Antibody mutations against a bacterial heavy-metal-associated domain-containing protein

Target sequence: MTVDIKSKSIMCSGCAQTITKALMGVIGVKSVSVDVPKKTVTVDFDERTTSELVLRTVMIGAGYPPDA

Starting antibody Fv: VH: EVQLVESGGGLIQPGGSLRLSCAASGLTFGLDWMSWVRQAPGKGLEWVSVLTFVDLPNYAGSVKGRFTISRDNSKNTLYLQMNSLRAEDTAVYYCARLDLNTLPAVWGQGTTVTVSS VL: DIQMTQSPSSLSASVGDRVTITCRASQSIREGLNWYQQKPGKAPKLLIYAASKLKSGVPSRFSGSGSGTDFTLTISSLQPEDFATYYCQQFLHYPSLTFGPGTKVDIK

In silico complex, binder last:
């Protein structure tokens, strides 16, 4: 399953690296890509193992709260 | 299983300081939020502070500027430094952990802080 | 800050009754809501996480539902050990981890 999560806080490649590291720590995440210009994180994950709620909570904890 | 044990509570006069500790066992800090939650006598639960897995702190408005949350990963211990204590800070203080992979929260048994003259 | 409310503030019910407690958030928190049970002199215990997921070891008579702003905790058949105060807590609307004011359940 793939979701896109937007965050206005994404401003640079350092932001992308931090977000990717945090999300790859979630059990069930297969891949993470960050489009810095679009301020969008794309996550491919096993929906039986984790959820979009977990992914959003991890982004908050990393300092990159998703847009509403 | 994860266990959290709070300590450092006691009786203190207004304007005083206390440092609370929360020792964690059965875990290494990782992808989690650590928090302090308090409960005044006869009142509901009130979140006090949270520390994220990147040491990003936040505080309730009523304690901001007076309380500081921190942790020492080598000791598996979370701290709450409480300065300029007031009577309304009187409460049982709980340590809580939210594991972001599983989302269930774990709580300690609490430590009591009494602020009175 | 996000506001959390609970209804009712207290209730009395008999053993075997179905009990329903509601929690409302002032803004959408999706499924970012936990339910806790607290008995006097004890730490809160997690019952339901992510709005509807039953924590391991919690009796199946407890269930949670809802998403967005309106949430319900249900006890399908109240037992004597269910005397407690029940709290909801949101964890998605950072930086606050706001609790509802609680619902006290007394056995009649």
């Amino acid at each position: 399953m793939t979701v896109d999560i937007k965050s206005k806080s994404i401003m640079c490649s350092g932001c992308a690296q931090t977000i990717t590291k945090a999300l790859m720590g979630v059990i069930g995440v297969k891949s993470v890509s960050v489009d810095v210009p679009k301020k969008t994180v794309t996550v491919d994950f096993d929906e039986r193992t984790t959820s979009e709620l977990v992914l959003r909570t991890v982004m908050i904890g990393a300092g990159y709260p998703p847009d509403a | 299983e994860v266990q959290l044990v709070e300590s450092g509570g006691g009786l203190i006069q207004p304007g005083g300081s206390l440092r609370l500790s929360c020792a964690a066992s059965g875990l290494t800090f990782g992808l989690d939020w650590m928090s302090w939650v308090r409960q005044a006598p006869g009142k509901g639960l009130e979140w006090v502070s949270v520390l994220t897995f990147v040491d990003l702190p936040n505080y309730a408005g009523s304690v901001k500027g007076r309380f500081t949350i921190s942790r020492d990963n080598s000791k598996n211990t979370l701290y709450l430094q409480m300065n300029s204590l007031r009577a309304e800070d009187t409460a049982v203080y709980y340590c809580a952990r939210l594991d972001l992979n599983t989302l269930p929260a774990v709580w300690g048994q609490g430590t009591t802080v009494t602020v009175s003259s | 800050d996000i506001q959390m409310t609970q209804s009712p503030s207290s209730l009395s019910a008999s053993v075997g009754d179905r009990v329903t407690i509601t929690c409302r958030a002032s803004q959408s928190i999706r499924e970012g809501l936990n339910w806790y049970q607290q008995k006097p002199g004890k730490a809160p215990k997690l019952l339901i996480y992510a709005a509807s997921k039953l924590k391991s070891g919690v009796p199946s008579r407890f269930s949670g539902s809802g998403s967005g702003t309106d949430f319900t905790l249900t006890i399908s058949s109240l037992q004597p050990e269910d005397f407690a105060t029940y709290y909801c807590q949101q964890f998605l609307h950072y930086p606050s981890l706001t609790f509802g004011p609680g619902t006290k359940v007394d056995i009649k």

The site on this heavy-metal-associated domain-containing protein is mostly helical. It includes Ala22, Gly25 and much of the stretch from Glu52 to Ala62, together with loop residues Val26, Ile27 and Gly63. Antibody residues are labelled heavy or light, and all others belong to the target. Numbering runs sequentially along each chain and follows no antibody scheme.

All structures and outcomes here are computed predictions, not laboratory measurements. Each trial makes one mutation in the parent sequence, the best design up to that point.

Trial 1. Problem: A colleague thinks the light Tyr-for-Arg substitution, Arg30Tyr, binds more poorly than the parent sequence. Does the prediction agree? Solution: Yes, predicted binding is weaker, and the mutation is dropped. In CDR-L1, arginine forms a salt bridge with Glu52 while lying against the like-charged Arg56. Tyrosine keeps the Arg56 contact and adds a hydrogen bond to it, but gives up the salt bridge. Light Phe91 also loses Leu53, while light Leu92 gains Ile60. The losses appear to outweigh the gains.

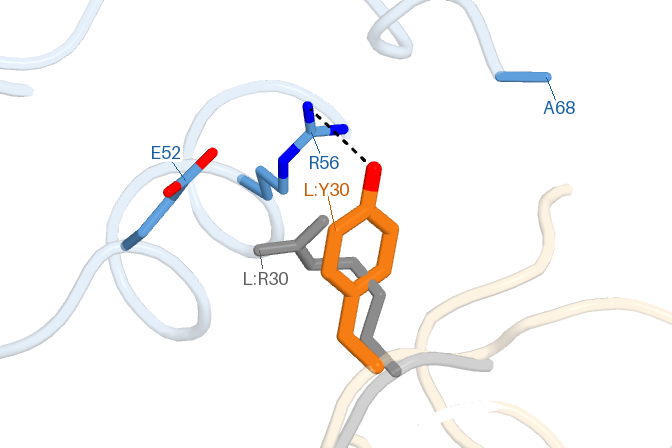
Light Arg30Tyr near Glu52, Arg56 and Ala68, with the old side chain gray, the new one orange and target residues blue. Only one of the repeated predictions is pictured each time, with dashes for its possible hydrogen bonds; the text follows the consensus of the predictions, so the two can differ.

Trial 2. Problem: Determine whether light Gly32Ile retains, exceeds or falls short of the parent sequence's predicted binding. Solution: It falls far short and is discarded. This CDR-L1 glycine only grazes Leu53, whereas isoleucine presses against Glu52, Leu53 and Arg56. New contacts form elsewhere, but heavy Leu31, heavy Trp33 and heavy Phe53 lose Val26, Gly61 and Ala22, respectively. The added bulk probably shifts how the whole antibody sits.

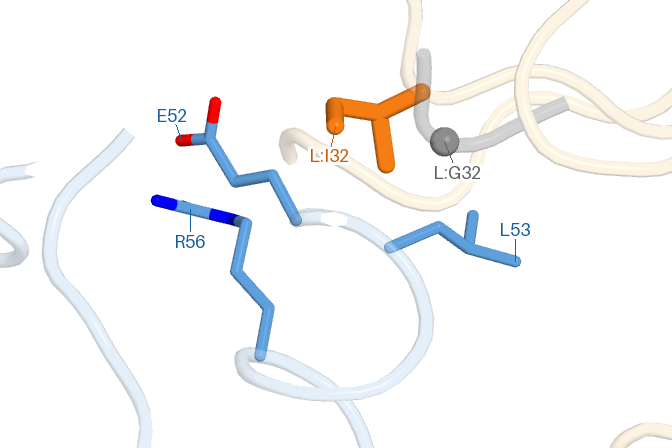
Light Gly32Ile beside Glu52, Leu53 and Arg56, with the old binder overlaid on the new pose.

Trial 3. Problem: Will light Pro95Met let the antibody engage the target more strongly? Solution: Yes, predicted binding is stronger, and the mutation joins the parent sequence. The CDR-L3 proline has no consistent target contact, but methionine reaches Ile60. Light Leu92 also gains contact with Ile60 as light Tyr94 loses it. A flexible, nonpolar side chain plausibly covers this hydrophobic residue better.

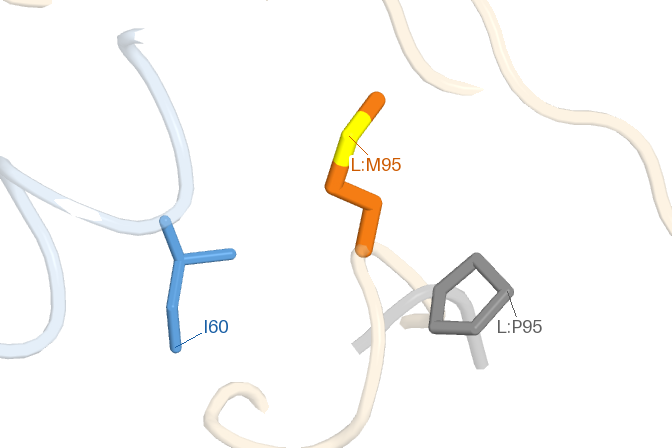
Light Pro95Met beside Ile60.

Trial 4. Problem: How is predicted binding affected by heavy Leu56Arg? Solution: Negatively, so leucine stays. In CDR-H2, leucine just brushes Gly61 and Gly63. Arginine rests on Gly63 and hydrogen-bonds to the Ile60 backbone. These added contacts do not explain the decline, though drawing a charged group partly out of water may carry a cost.

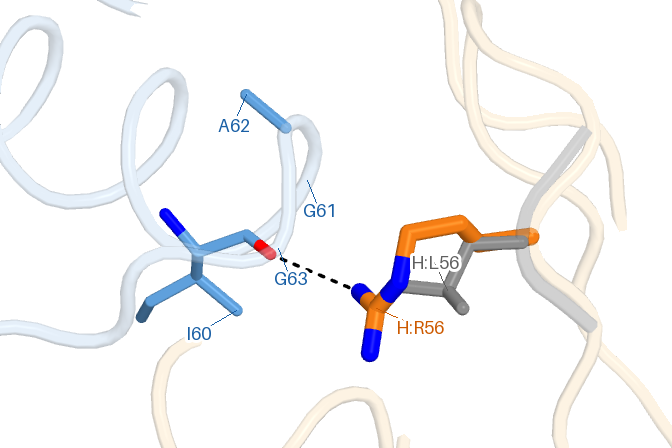
Heavy Leu56Arg with Ile60, Gly61, Ala62 and Gly63.

Trial 5. Problem: Is it true, as a colleague suspects, that light Gly32Leu lowers predicted binding? Solution: Yes, greatly, and glycine is kept. Leucine turns a glancing contact with Leu53 into a firm one. However, light Arg30 loses its salt bridge to Glu52, and light Leu92 comes away from Leu53 and Ile60. As with isoleucine, there seems to be too little room for the side chain.

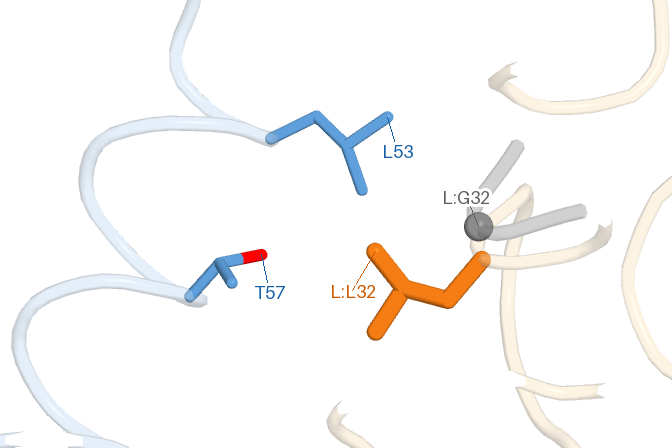
Light Gly32Leu near Leu53 and Thr57.

Trial 6. Problem: Does heavy Leu100Phe retain, exceed or fall short of the parent sequence's modelled binding? Solution: It retains about the same level and is not adopted. The CDR-H3 leucine lies against Thr57 and Val58, while phenylalanine contacts only Thr57. The position apparently tolerates a larger hydrophobic group without benefiting from it.

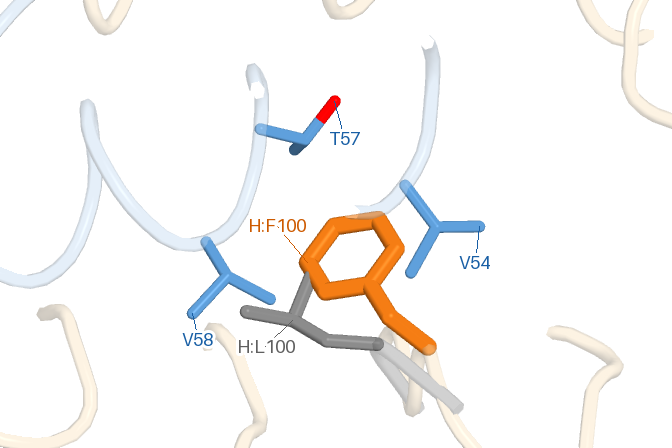
Heavy Leu100Phe with Val54, Thr57 and Val58.

Trial 7. Problem: Will heavy Asn101Trp give the antibody a stronger hold on the target? Solution: No, the predicted hold is weaker, so asparagine remains. This CDR-H3 residue touches Ile27 and hydrogen-bonds to its backbone. Tryptophan spreads over Gly25, Val26 and Ile27 without that bond, and heavy Leu100 loses Val58. Broader contact seems a poor substitute for a polar partner to the loop backbone.

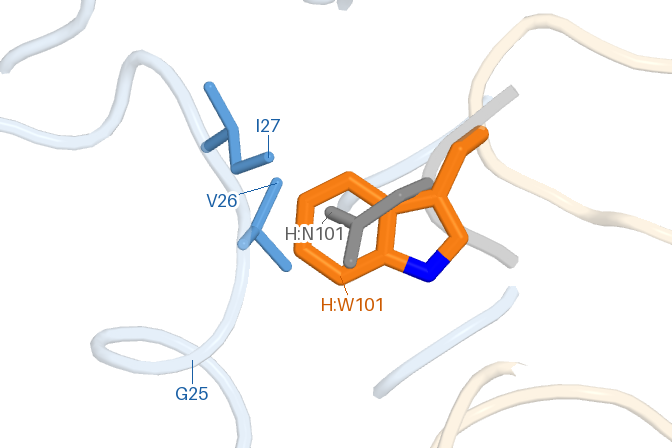
Heavy Asn101Trp beside Gly25, Val26 and Ile27.

Trial 8. Problem: What does light Gly32Asp do to predicted binding? Solution: It weakens it sharply and is rejected. Glycine sits at the edge of Leu53, but the aspartate variant cannot be placed reliably, so its contacts are unknown. Since nonpolar and charged replacements both fare badly, limited space is a plausible common cause, perhaps compounded here by the charge.

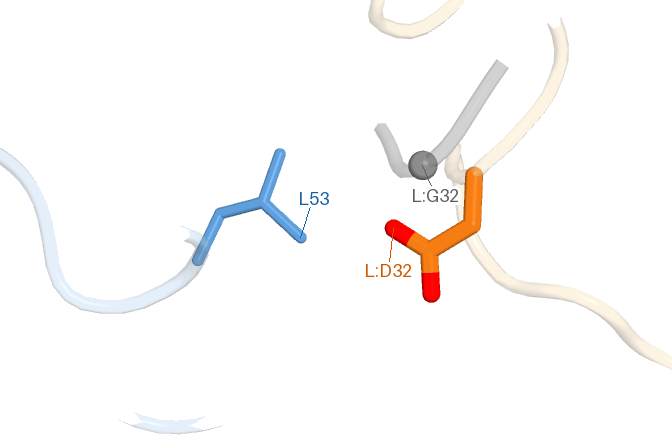
Light Gly32Asp with Leu53.

Trial 9. Problem: A colleague expects heavy Leu31His to bind more poorly than the parent sequence. Is that the prediction? Solution: Yes, computed binding falls, and leucine stays. In CDR-H1, leucine covers Gly25 and Val26. Histidine keeps Gly25, trades Val26 for Val58 and hydrogen-bonds to the Ala22 backbone, while light Tyr94 gains Pro65. This largely nonpolar patch may prefer an aliphatic side chain despite the extra bond.

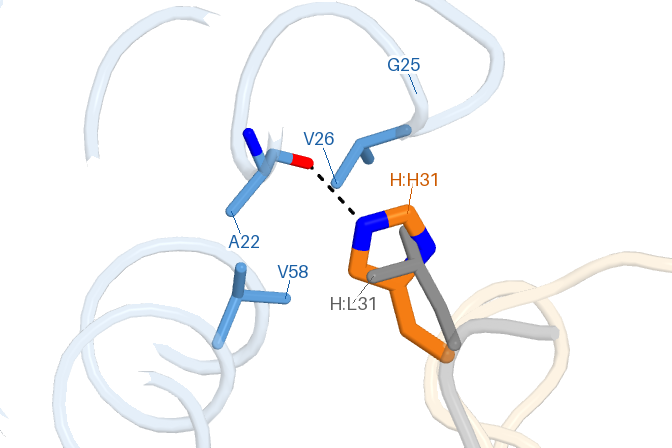
Heavy Leu31His among Ala22, Gly25, Val26 and Val58.

Trial 10. Problem: Determine whether heavy Trp33Phe retains, exceeds or falls short of the parent sequence's predicted binding. Solution: It exceeds it and is carried forward. The CDR-H1 tryptophan contacts Thr57, Ile60 and Gly61, whereas phenylalanine keeps only Thr57 and Gly61. The salt bridge from light Arg30 to Glu52 also disappears. These losses do not account for the gain, but the smaller ring may fit more easily against the helix.

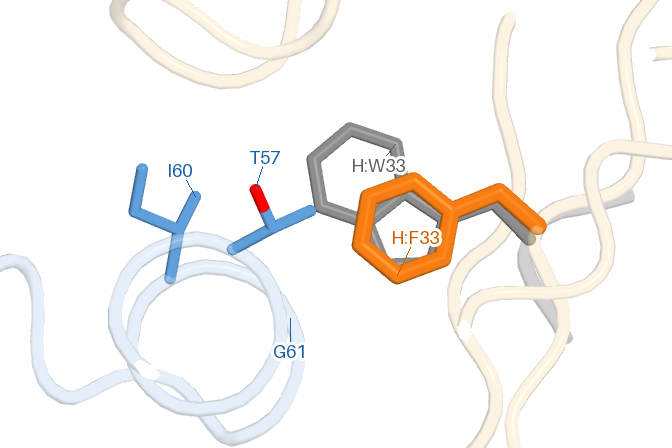
Heavy Trp33Phe with Thr57, Ile60 and Gly61.

Trial 11. Problem: Will heavy Leu56His let the antibody engage the target more strongly? Solution: No, modelled binding is weaker, and the parent sequence stands. Leucine skims Gly61, Ala62 and Gly63, and histidine skims only Gly63. So small a change in contacts explains little. Light Arg30 regains its salt bridge to Glu52, which evidently does not guarantee an improvement.

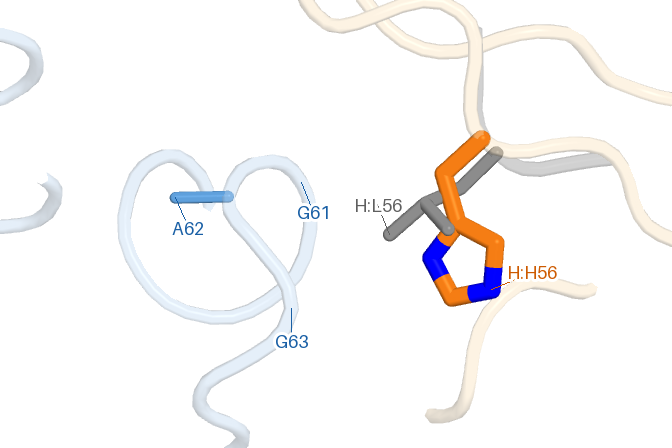
Heavy Leu56His near Gly61, Ala62 and Gly63.

Trial 12. Problem: How is computed binding affected by heavy Asn101Met? Solution: Very negatively, and the mutation is dropped. Methionine lies against Val26 and Ile27 but lacks the amide with which asparagine bonds to the Ile27 backbone. As with tryptophan, the missing hydrogen bond is the likely cost.

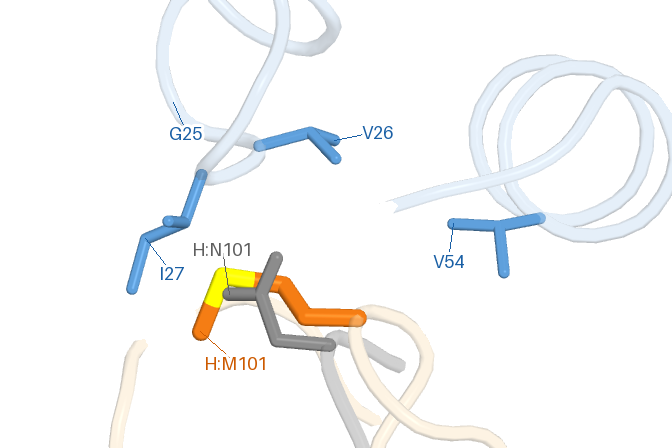
Heavy Asn101Met with Gly25, Val26, Ile27 and Val54.

Trial 13. Problem: Is it true, as a colleague thinks, that heavy Leu31Ile has poorer predicted binding than the parent sequence? Solution: No, the two are comparable, and leucine is kept. Isoleucine preserves the Gly25 and Val26 contacts but loses Val58, while light Arg30 recovers its salt bridge to Glu52. Set beside histidine, this suggests that aliphatic character matters more here than exact shape.

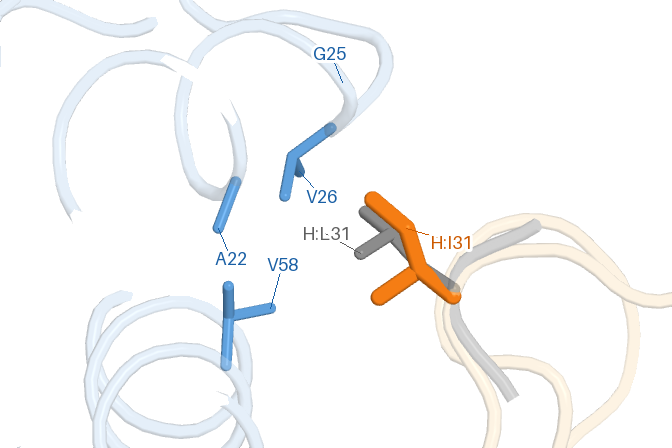
Heavy Leu31Ile among Ala22, Gly25, Val26 and Val58.

Trial 14. Problem: Does heavy Phe53Ser retain, exceed or fall short of the parent sequence's expected binding? Solution: It falls far short, so phenylalanine stays. This CDR-H2 ring spans Ala22, Val58, Gly61 and Ala62, while serine scarcely reaches Gly61. These small and nonpolar target residues probably form a hollow that the ring fills and a short polar side chain leaves empty.

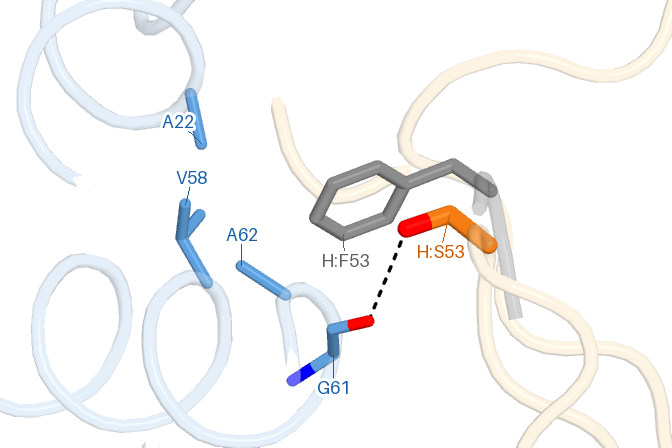
Heavy Phe53Ser with Ala22, Val58, Gly61 and Ala62.

Trial 15. Problem: Will light Leu92Met give the antibody a stronger hold on the target? Solution: Yes, predicted binding improves, and the mutation enters the parent sequence. By now this CDR-L3 leucine rests on Thr57. Methionine does the same, and the salt bridge from light Arg30 to Glu52 returns. The unbranched side chain may ease the local fit, since the bridge has also returned in variants that do not improve.

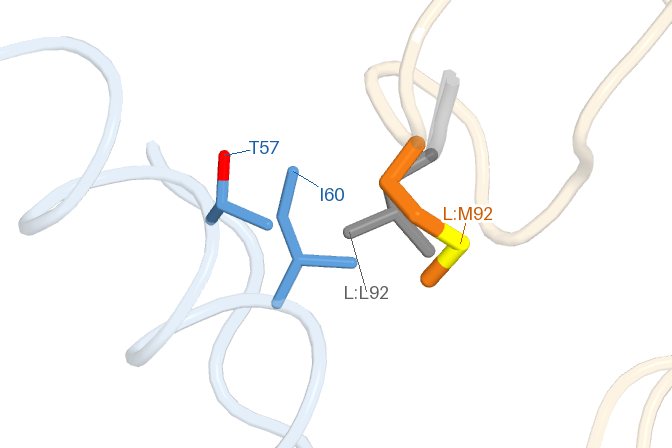
Light Leu92Met near Thr57 and Ile60.

Trial 16. Problem: How does predicted binding respond to heavy Asn101Gly? Solution: It drops steeply, and asparagine is retained. In the parent sequence, asparagine now hydrogen-bonds to the backbones of Gly25 and Ile27 and contacts Val26 and Ile27. Glycine leaves only a faint touch on Val54. Light Met95 also loses Ile60, while light Tyr94 gains Pro65. Every replacement tried loses the backbone bonding, which supports its importance.

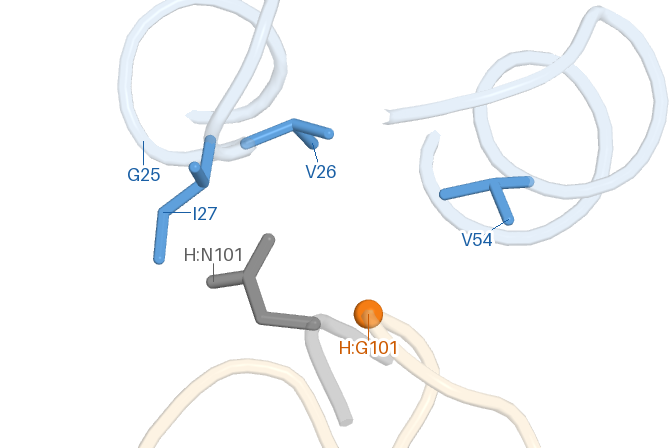
Heavy Asn101Gly with Gly25, Val26, Ile27 and Val54.

Trial 17. Problem: A colleague thinks heavy Leu56Arg, made in the current parent sequence, weakens binding. Does the prediction agree? Solution: Yes, modelled binding is weaker, and the mutation is set aside. Leucine lightly touches Gly61 and Gly63. Arginine again settles on Gly63, this time without bonding to Ile60. The contacts give no clear cause, but the arginine and histidine results suggest that polar groups suit this spot less well.

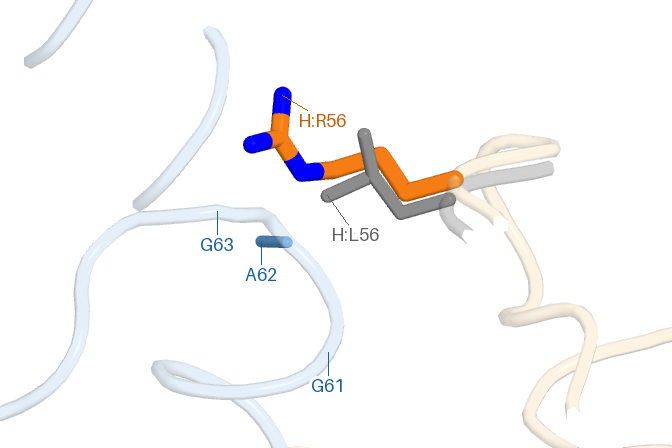
Heavy Leu56Arg near Gly61, Ala62 and Gly63.

The best design combines heavy Trp33Phe, light Leu92Met and light Pro95Met, and its predicted binding is far better than that of the starting antibody.

Final sequence: VH: EVQLVESGGGLIQPGGSLRLSCAASGLTFGLDFMSWVRQAPGKGLEWVSVLTFVDLPNYAGSVKGRFTISRDNSKNTLYLQMNSLRAEDTAVYYCARLDLNTLPAVWGQGTTVTVSS VL: DIQMTQSPSSLSASVGDRVTITCRASQSIREGLNWYQQKPGKAPKLLIYAASKLKSGVPSRFSGSGSGTDFTLTISSLQPEDFATYYCQQFMHYMSLTFGPGTKVDIK

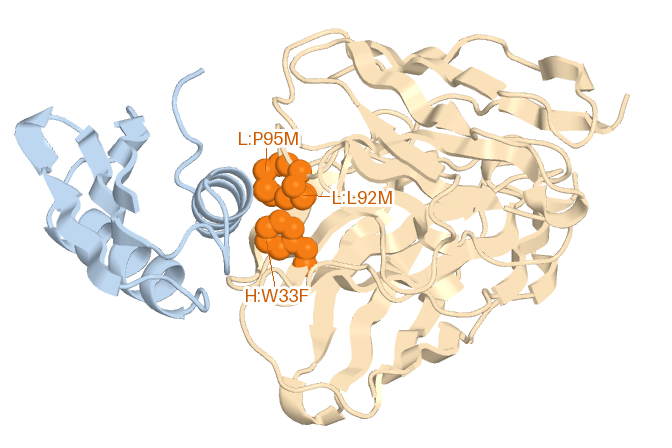
The final complex, with the target pale blue, the antibody pale orange and side chains that differ from the start as orange spheres.

For this target, the predictions favor a closely fitted, mostly hydrophobic surface with a few polar anchors. On the heavy chain, they favor an aromatic ring at 53 over Ala22, Val58, Gly61 and Ala62, and asparagine at 101 to bond with the backbone of Gly25 and Ile27. They prefer phenylalanine to tryptophan at heavy 33, and accept leucine or isoleucine at heavy 31 and leucine or phenylalanine at heavy 100. Heavy Thr52 bonds to the Gly61 backbone, though no trial tests its contribution.

On the light chain, the predictions favor methionine at 92 and 95, against Thr57 and Ile60 respectively, arginine over tyrosine at 30, and glycine at 32. They most strongly disfavor adding bulk or charge at light 32, trading the heavy 53 ring for serine, and replacing heavy Asn101 with methionine or glycine. Tryptophan at heavy 101, histidine at heavy 31, and arginine or histidine at heavy 56 are also disfavored, even where they add a contact or a hydrogen bond.